Mutating a nanobody against a bacterial 2-iminobutanoate/2-iminopropanoate deaminase

The starting design was a 126-residue nanobody, modelled against a largely helical, glutamate-rich face of the bacterial enzyme 2-iminobutanoate/2-iminopropanoate deaminase. Every structure and binding effect described here was computed, not measured.

Target sequence: MQFISTENAPRPGGHYSQAVVHRGIVYAAGQLPIVPETGEKCLGTVEEQTERALMNLEAVLEAAGSGRDRVLRVTVYVSDISLWNRVNAVYAEFFGDHRPARTVVPTRDLHYGFFVEIDAVAATNSGTD

Starting nanobody: DVQLVESGGGLVQAGGSLRLSCAASGFTFSESPMYWGRQAPGKGREWVSGISFSGGNTAYASSVKGRFTISRDNAKNTLYLQMNNLKPEDTALYYCVKTERKYLLMGLRRSDPAYWGQGTQVTVSS

Folding the sequences together gives this model.
Amino acid sequence: MQFISTENAPRPGGHYSQAVVHRGIVYAAGQLPIVPETGEKCLGTVEEQTERALMNLEAVLEAAGSGRDRVLRVTVYVSDISLWNRVNAVYAEFFGDHRPARTVVPTRDLHYGFFVEIDAVAATNSGTD
Amino acid sequence: DVQLVESGGGLVQAGGSLRLSCAASGFTFSESPMYWGRQAPGKGREWVSGISFSGGNTAYASSVKGRFTISRDNAKNTLYLQMNNLKPEDTALYYCVKTERKYLLMGLRRSDPAYWGQGTQVTVSS
């Protein structure tokens, strides 16, 4: 069991790892739209927040020996279901032809007033398909 | 007809700073992410930085992170790159870039349709 830490994604704000790798599977923690280098919160448009969260997710996946094309399942938390189409537009551009299993969960308030949080489960690059 | 005109390049000693500008026209600048790319002598083109349409999100290549700052002024249709602590390795022709992408900031793929300006030369002497 390997615990992942990279400076290219936000430092954990609590008692968790950015990801855990076990038996060729990456379990990535939920990513908020936080700038890794400064800790600044990206509270701009939902599109900008979604892109930042996905960039943070990709950084964690890459540190775990994985990448966006190896993602198996994604959970997308949105602060309001009305954001679904705008989040999906960014999400679809990010994944392109890759179509992971997905759940979108409407919540109420997310930490710090964010519109979106994203986690994922992925296979490592060295795993068999 | 997309037009991208870079300026602000020049010769600078290592450790110095330069600010690049790109005047953009022929598209709705405020609705498009924008990018800087560069090409060092004898090398391929490489992505340097990207910025979201509003400027609310930015991304940087690892080789420039912490030294370069991308910004934009949507009222002036202008993209900027503030380059600090320049190194000889930063010597390159710097390009302003627009793609068909709407959101992604990281990387520039050859498969993405793109417009590149004429470039502005940055030369960093040791």
């Amino acid at each position: 069991m390997q615990f992942i830490s990279t400076e290219n994604a936000p430092r954990p704000g609590g008692h968790y790892s950015q990801a855990v790798v076990h038996r060729g599977i990456v379990y990535a923690a939920g990513q908020l739209p936080i700038v890794p280098e400064t800790g600044e919160k990206c509270l701009g448009t939902v599109e900008e927040q979604t892109e930042r969260a996905l960039m943070n997710l990709e950084a964690v996946l890459e540190a775990a020996g994985s990448g966006r094309d190896r993602v198996l399942r994604v959970t997308v938390y949105v602060s309001d279901i009305s954001l679904w189409n705008r989040v999906n537009a960014v999400y679809a551009e990010f994944f392109g032809d890759h179509r992971p299993a997905r759940t979108v969960v409407p919540t109420r308030d997310l930490h710090y007033g964010f519109f979106v949080e994203i986690d994922a489960v992925a296979a490592t690059n060295s795993g068999t398909d | 007809d997309v037009q991208l005109v870079e300026s602000g390049g020049g010769l600078v000693q290592a450790g110095g700073s330069l600010r690049l500008s790109c005047a953009a026209s022929g598209f709705t600048f405020s609705e498009s992410p924008m990018y800087w790319g560069r090409q060092a002598p004898g090398k391929g083109r490489e992505w340097v930085s990207g910025i979201s349409f509003s400027g609310g999100n930015t991304a940087y290549a690892s080789s420039v992170k912490g030294r370069f700052t991308i910004s934009r002024d949507n009222a002036k249709n202008t993209l900027y790159l503030q380059m600090n602590n320049l190194k000889p390795e930063d010597t390159a022709l710097y390009y302003c870039v627009k793609t068909e992408r709407k959101y992604l900031l990281m990387g520039l793929r050859r498969s993405d349709p793109a417009y590149w300006g004429q470039g502005t030369q940055v030369t960093v002497s040791s």

Numbering is sequential along each chain, not by an antibody scheme. In CDR2, S52, S54 and the G56 backbone hydrogen-bonded to target E48, while N57 and the T58 backbone held target R52. In CDR3, the backbone of K102, Y103 and L104 bonded to target E93, and that of L105 to target E51. Binder M106 lay against target M55, and framework K65 formed a salt bridge with target E37. This design was the first running best, and all mutations were in the binder.

Variant 1. With G56D, N57D, Y103F and L104K, binding would probably be severely compromised. No reliable pose emerged. G56 and N57 had bonded to target E48 and R52, while Y103 and L104 had gripped target E93. Aspartates near E48 may have been repelled, but no single mutation could be blamed.

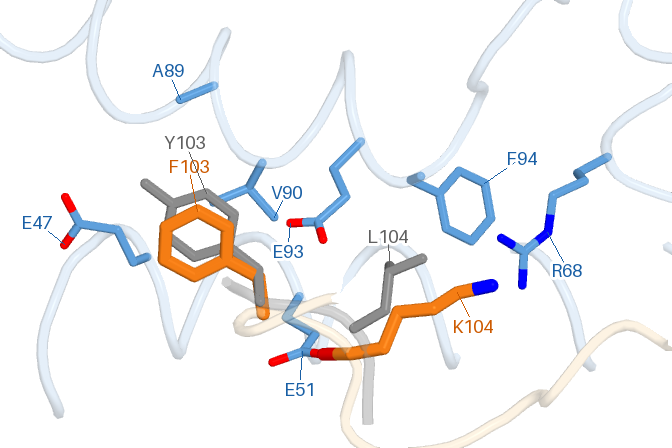
Y103F and L104K near target V90, E93 and F94, with old side chains gray, new ones orange and target residues blue. Only one of the repeated predictions is pictured each time, with dashes for its possible hydrogen bonds; the description keeps to bonds found in a majority of the models.

Variant 2. For N57K, L105N and M106V, the predicted outcome was a large loss of affinity. The binder could not be placed with confidence. Lysine put a positive charge where N57 had bonded to target R52, and the other mutations altered the side chains covering target E51 and M55.

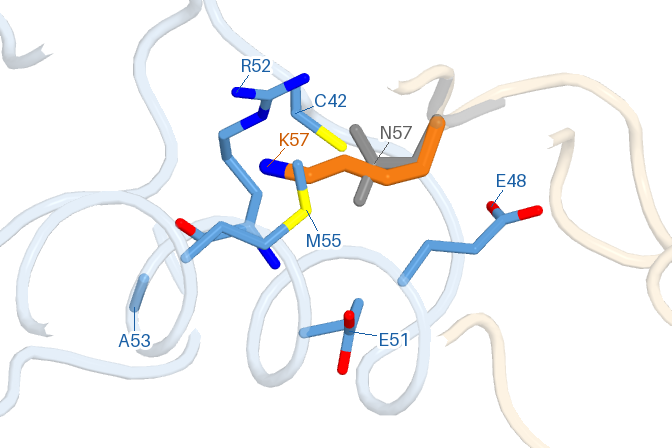
N57K near target E48, E51 and R52, with the variant laid onto the earlier pose.

Variant 3. Introducing S52L, F53D, L104N and L105V gave looser predicted binding. L52 still touched target E48 but lacked the serine's hydrogen bond, and D53 lost contact with it. N104 and V105 kept their backbone bonds, but position 104 no longer covered target F94, and binder N57 let go of target R52. Backbone bonds alone apparently could not make up for these losses.

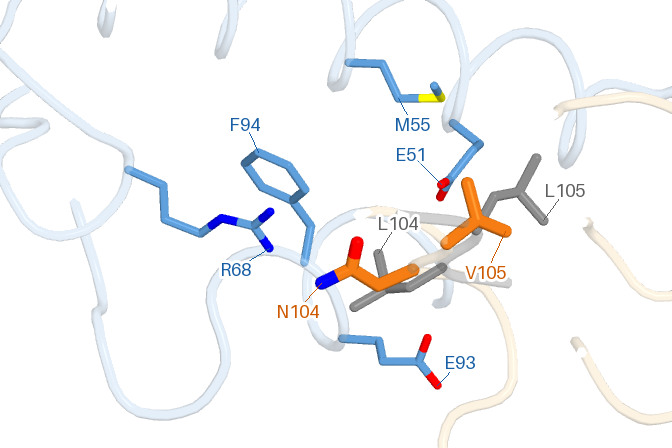
L104N and L105V near target E51, M55, E93 and F94.

Variant 4. The S52D, S54G and L104G mutations sharply compromised predicted affinity. The pose was too uncertain to read. Both serines had hydrogen-bonded to target E48, which an aspartate would tend to repel, and glycine removed the leucine that had rested on target F94.

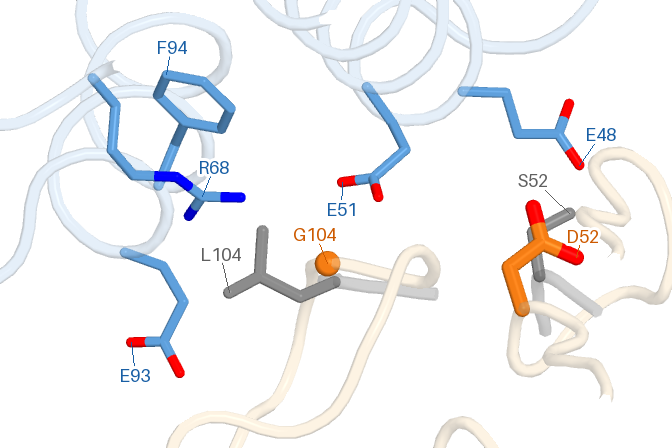
L104G and S52D with target E48, E93 and F94.

Variant 5. Y103N, placed alone in the running best, seemed highly unfavorable to predicted binding. No dependable pose remained. The tyrosine had spanned target E47, A89, V90 and E93. Asparagine could in principle make the same backbone bond to E93, so the loss probably reflected the missing ring.

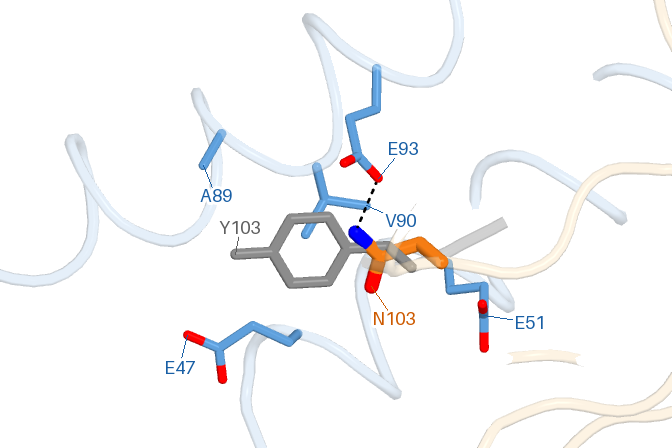
Y103N near target E47, A89, V90 and E93.

Variant 6. With L105Y, binding would probably be improved. Leucine had sat at target E51, whereas tyrosine lay against target E93 and F94 and hydrogen-bonded to the F94 backbone. Binder L104 now occupied the site by target E51 and M55. N57 gained bonds to target E51 and the E48 backbone, and K65 to target N8, although S52 and F53 loosened from E48. The benefit may have come from this wider reseating as well as from the ring. This became the running best.

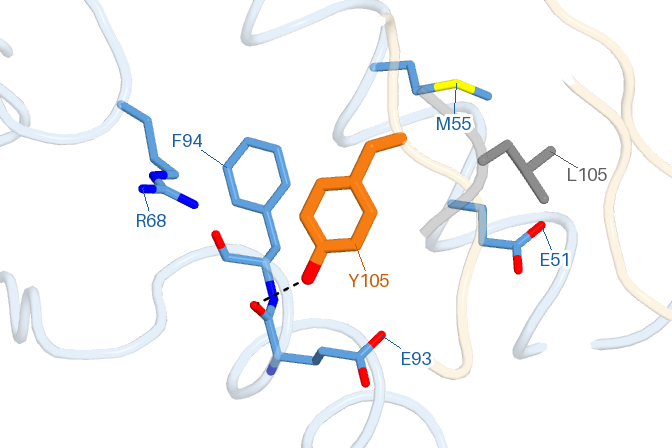
L105Y near target E51, M55, E93 and F94.

Variant 7. For Y103L, L104K, Y105R and R109K, the prediction was a steep drop in affinity. The model settled on no trustworthy pose. The mutations removed both tyrosine rings beside target E93, put a charge where L104 had covered target M55, and replaced the arginine paired with target E58.

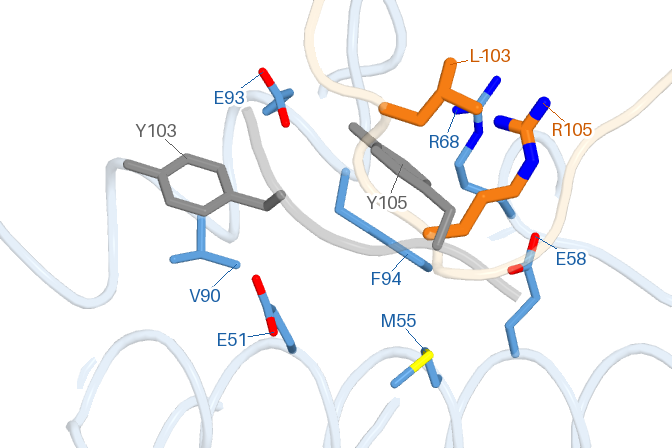
Y103L and Y105R near target V90, E93 and F94, with the variant laid onto the earlier pose.

Variant 8. Introducing S52E, N57S, Y103F and L104E gave much looser predicted binding. New contacts could not be assigned. Binder positions 52 and 104 had both lain beside target E51, so glutamates there plausibly met repulsion. The mild-looking Y103F could not be judged separately.

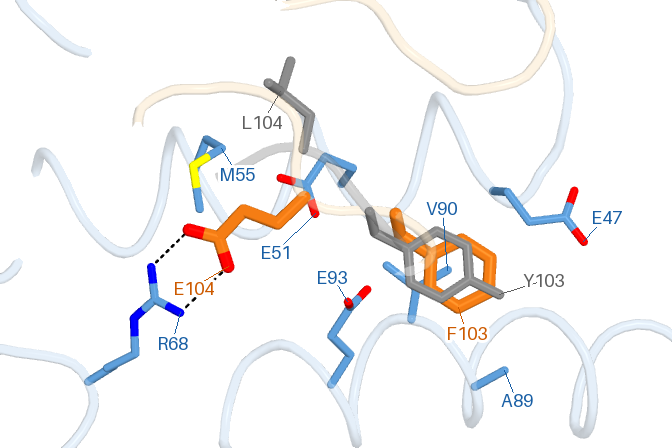
Y103F and L104E near target E51, M55, V90 and E93.

Variant 9. The T58S, A59V and L104K mutations greatly reduced predicted affinity. The pose was again unreliable. T58 had bonded to target R52 through its backbone, and binder A59 had only grazed target M55. Replacing L104 against M55 with a charged residue was the likeliest cause, though it was not isolated.

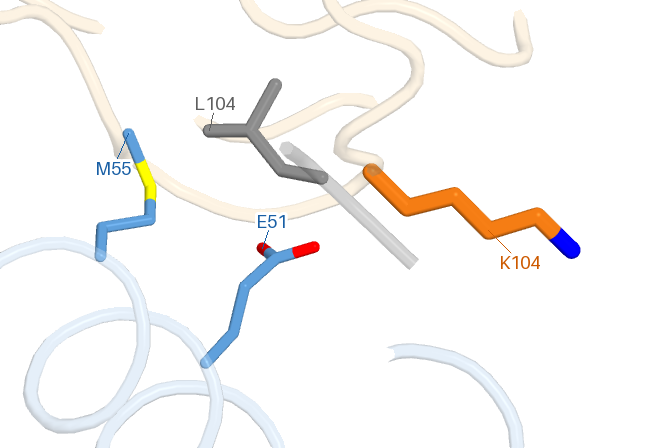
L104K near target E51 and M55.

Variant 10. S54Y, K102R and Y105K together appeared unfavorable to predicted binding. Y54 leaned on target E48 without the serine's hydrogen bond, while R102 kept the backbone bond to target E93. K105 still reached target F94 but brought its positive charge near target R68. The lost bond and that repulsion could each have contributed.

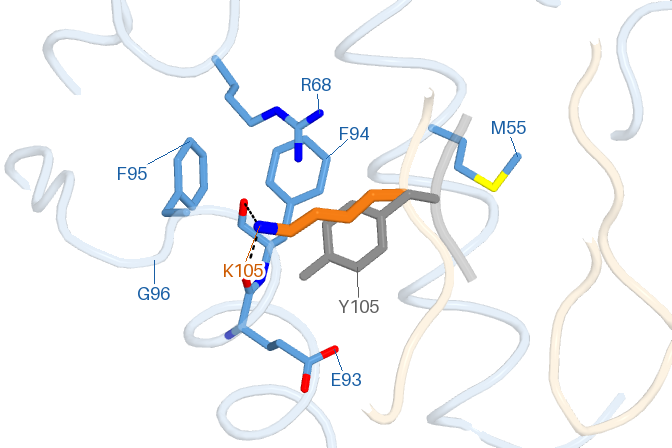
Y105K near target R68, E93 and F94.

Variant 11. With G56F, A59S, R101N and Y105N, binding would probably be badly compromised. F56 pressed against target C42 and E48, which glycine had only brushed, and S59 remained marginal. N101 lost the arginine's bond to the target E93 backbone, and N105 traded target E93 and F94 for a bond to R68. The pose shifted and T58 released target R52, perhaps because the phenylalanine crowded CDR2.

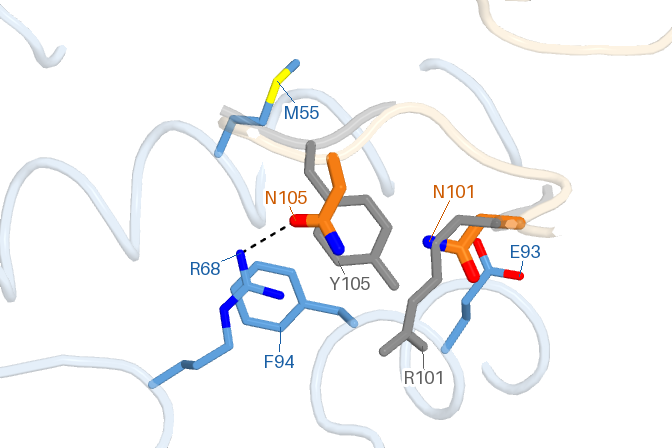
Y105N and R101N near target R68, E93 and F94.

Variant 12. For N57I, R101H and M106F, the computed outcome was a large loss of affinity. No credible pose was found. Isoleucine could not reproduce the N57 side-chain bonds to target E48 and E51, histidine lacked the reach of R101 toward target E93, and a rigid ring replaced the methionine at target M55.

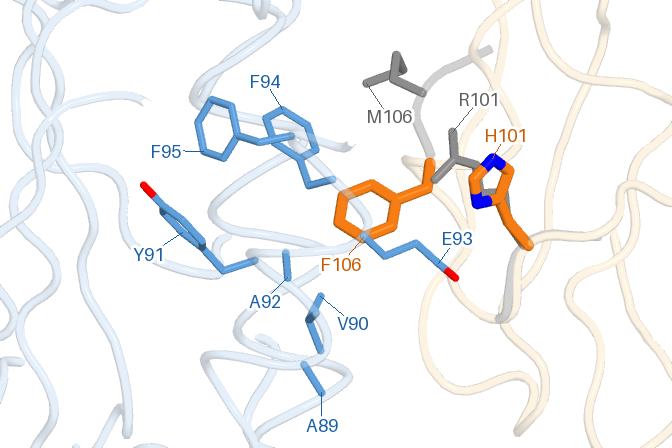
M106F and R101H with target V90, E93 and F94, the variant laid onto the earlier pose.

Variant 13. Introducing S54A, N57D, A59D and Y103S gave far weaker predicted binding. The binder's placement was uncertain. The mutations removed the hydroxyl bonded to target E48, added acids near target E51 and M55, and stripped away the ring that variant 5 had suggested was important.

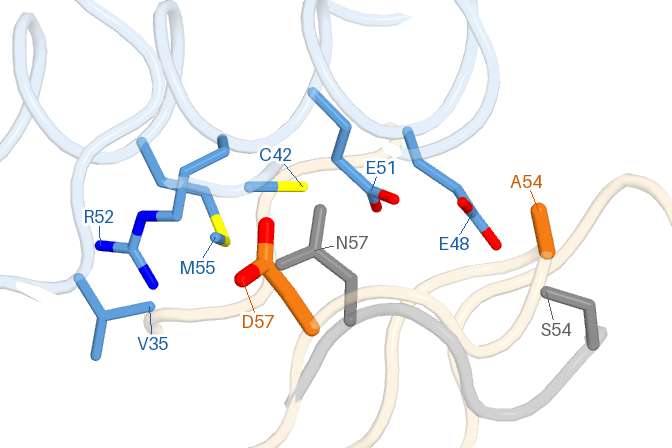
N57D and S54A near target E48, E51 and R52.

Variant 14. The N57L, Y105L and R109K mutations heavily compromised predicted affinity. L57 touched target E51 and R52 but made no hydrogen bonds. L105 returned from target F94 to E51, and K109 lost the salt bridge to target E58 while staying near R68. Binder T58, K65 and Y103 also lost their bonds to target R52, N8 and E93, suggesting that the whole interface had loosened.

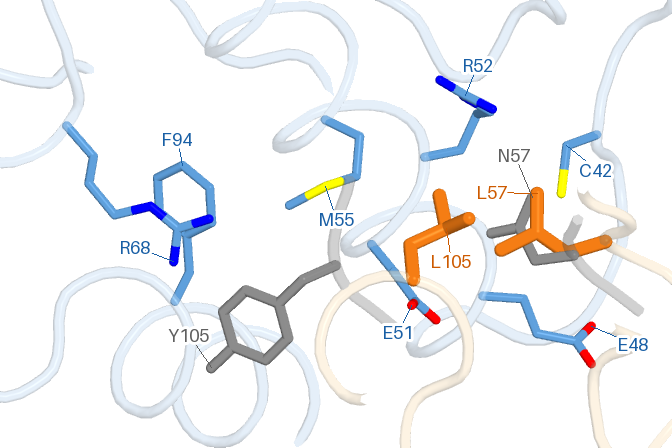
Y105L and N57L near target E48, E51, R52 and F94.

Variant 15. E100N, Y105T and G107R together seemed favorable to predicted binding. Position 100 made no lasting contact before or after. T105 gave up the tyrosine's hold on target E93 and F94, only skimming M55 and R68. R107 formed a salt bridge with target E62, where glycine had offered nothing. That pairing plausibly outweighed the lost ring, though it was not tested alone. This became the running best.

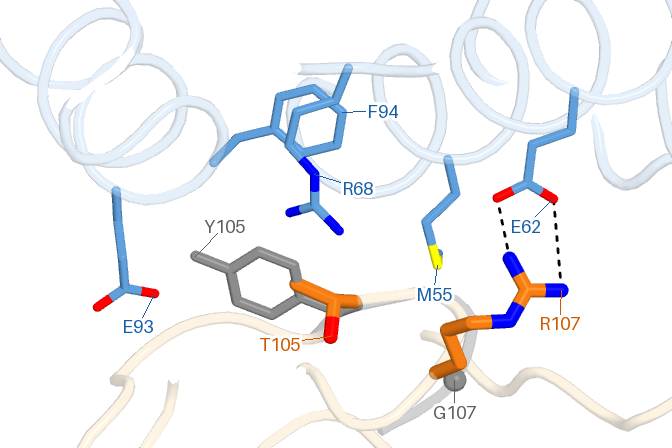
Y105T and G107R near target M55, E62 and R68.

Variant 16. With G56S, L104M, M106S and R110E, binding would probably be improved. S56 added a hydrogen bond to target E48. M104 kept the backbone bond to target E51 and lay against both E51 and M55. Where M106 had touched target A59, serine met M55 and bonded to E58 through both backbone and side chain. Position 110 stayed out of contact. Binder N57 also settled against target R52, R107 nestled against E62, and R109 paired with D69. No mutation could be credited alone, and all four were carried forward.

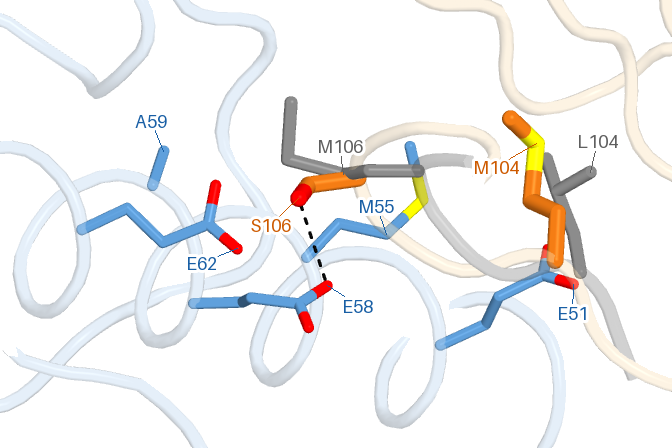
M106S and L104M near target E51, M55, E58 and A59.

Variant 16 was the best design overall, with a confidently modelled interface and far better predicted binding than the start. It carried G56S, E100N, L104M, L105T, M106S, G107R and R110E.

Final nanobody: DVQLVESGGGLVQAGGSLRLSCAASGFTFSESPMYWGRQAPGKGREWVSGISFSGSNTAYASSVKGRFTISRDNAKNTLYLQMNNLKPEDTALYYCVKTNRKYMTSRLRESDPAYWGQGTQVTVSS

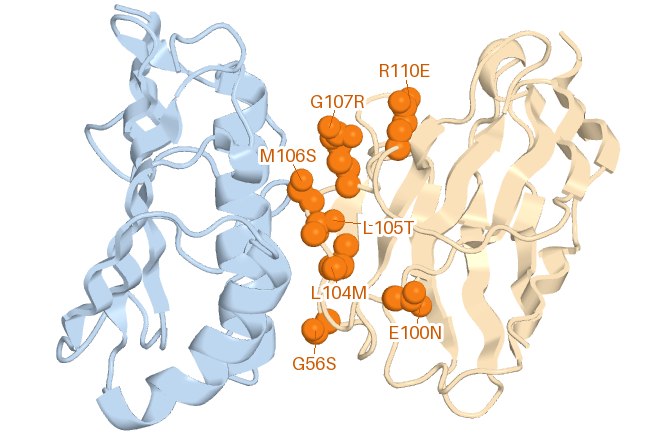
The final complex, with the target pale blue, the binder pale orange and side chains that differ from the start as orange spheres.

On this target, the predictions favored hydrogen-bond donors facing the glutamates, around a small nonpolar patch. In CDR2, that meant serines at 54 and 56 for target E48, asparagine at 57 for E48 and E51, and the T58 backbone for R52. Framework K65 held target N8 and E37. In CDR3, R101 and the backbone of 102 and 103 anchored target E93, with tyrosine at 103 over V90 and leucine or methionine at 104 over M55. Position 105 accepted tyrosine or threonine beside target F94, depending on its neighbors. Serine at 106 suited target E58, arginines at 107 and 109 paired with E62 and D69, and D112 paired with R68.

The predictions disfavored acids or bulky residues in CDR2 near target E48 and E51, replacing N57, charged or small residues at 104, and lysine or arginine at 105 near target R68. Most of these lessons came from combined mutations. The clearest single warning was against trading Y103 for a small polar residue.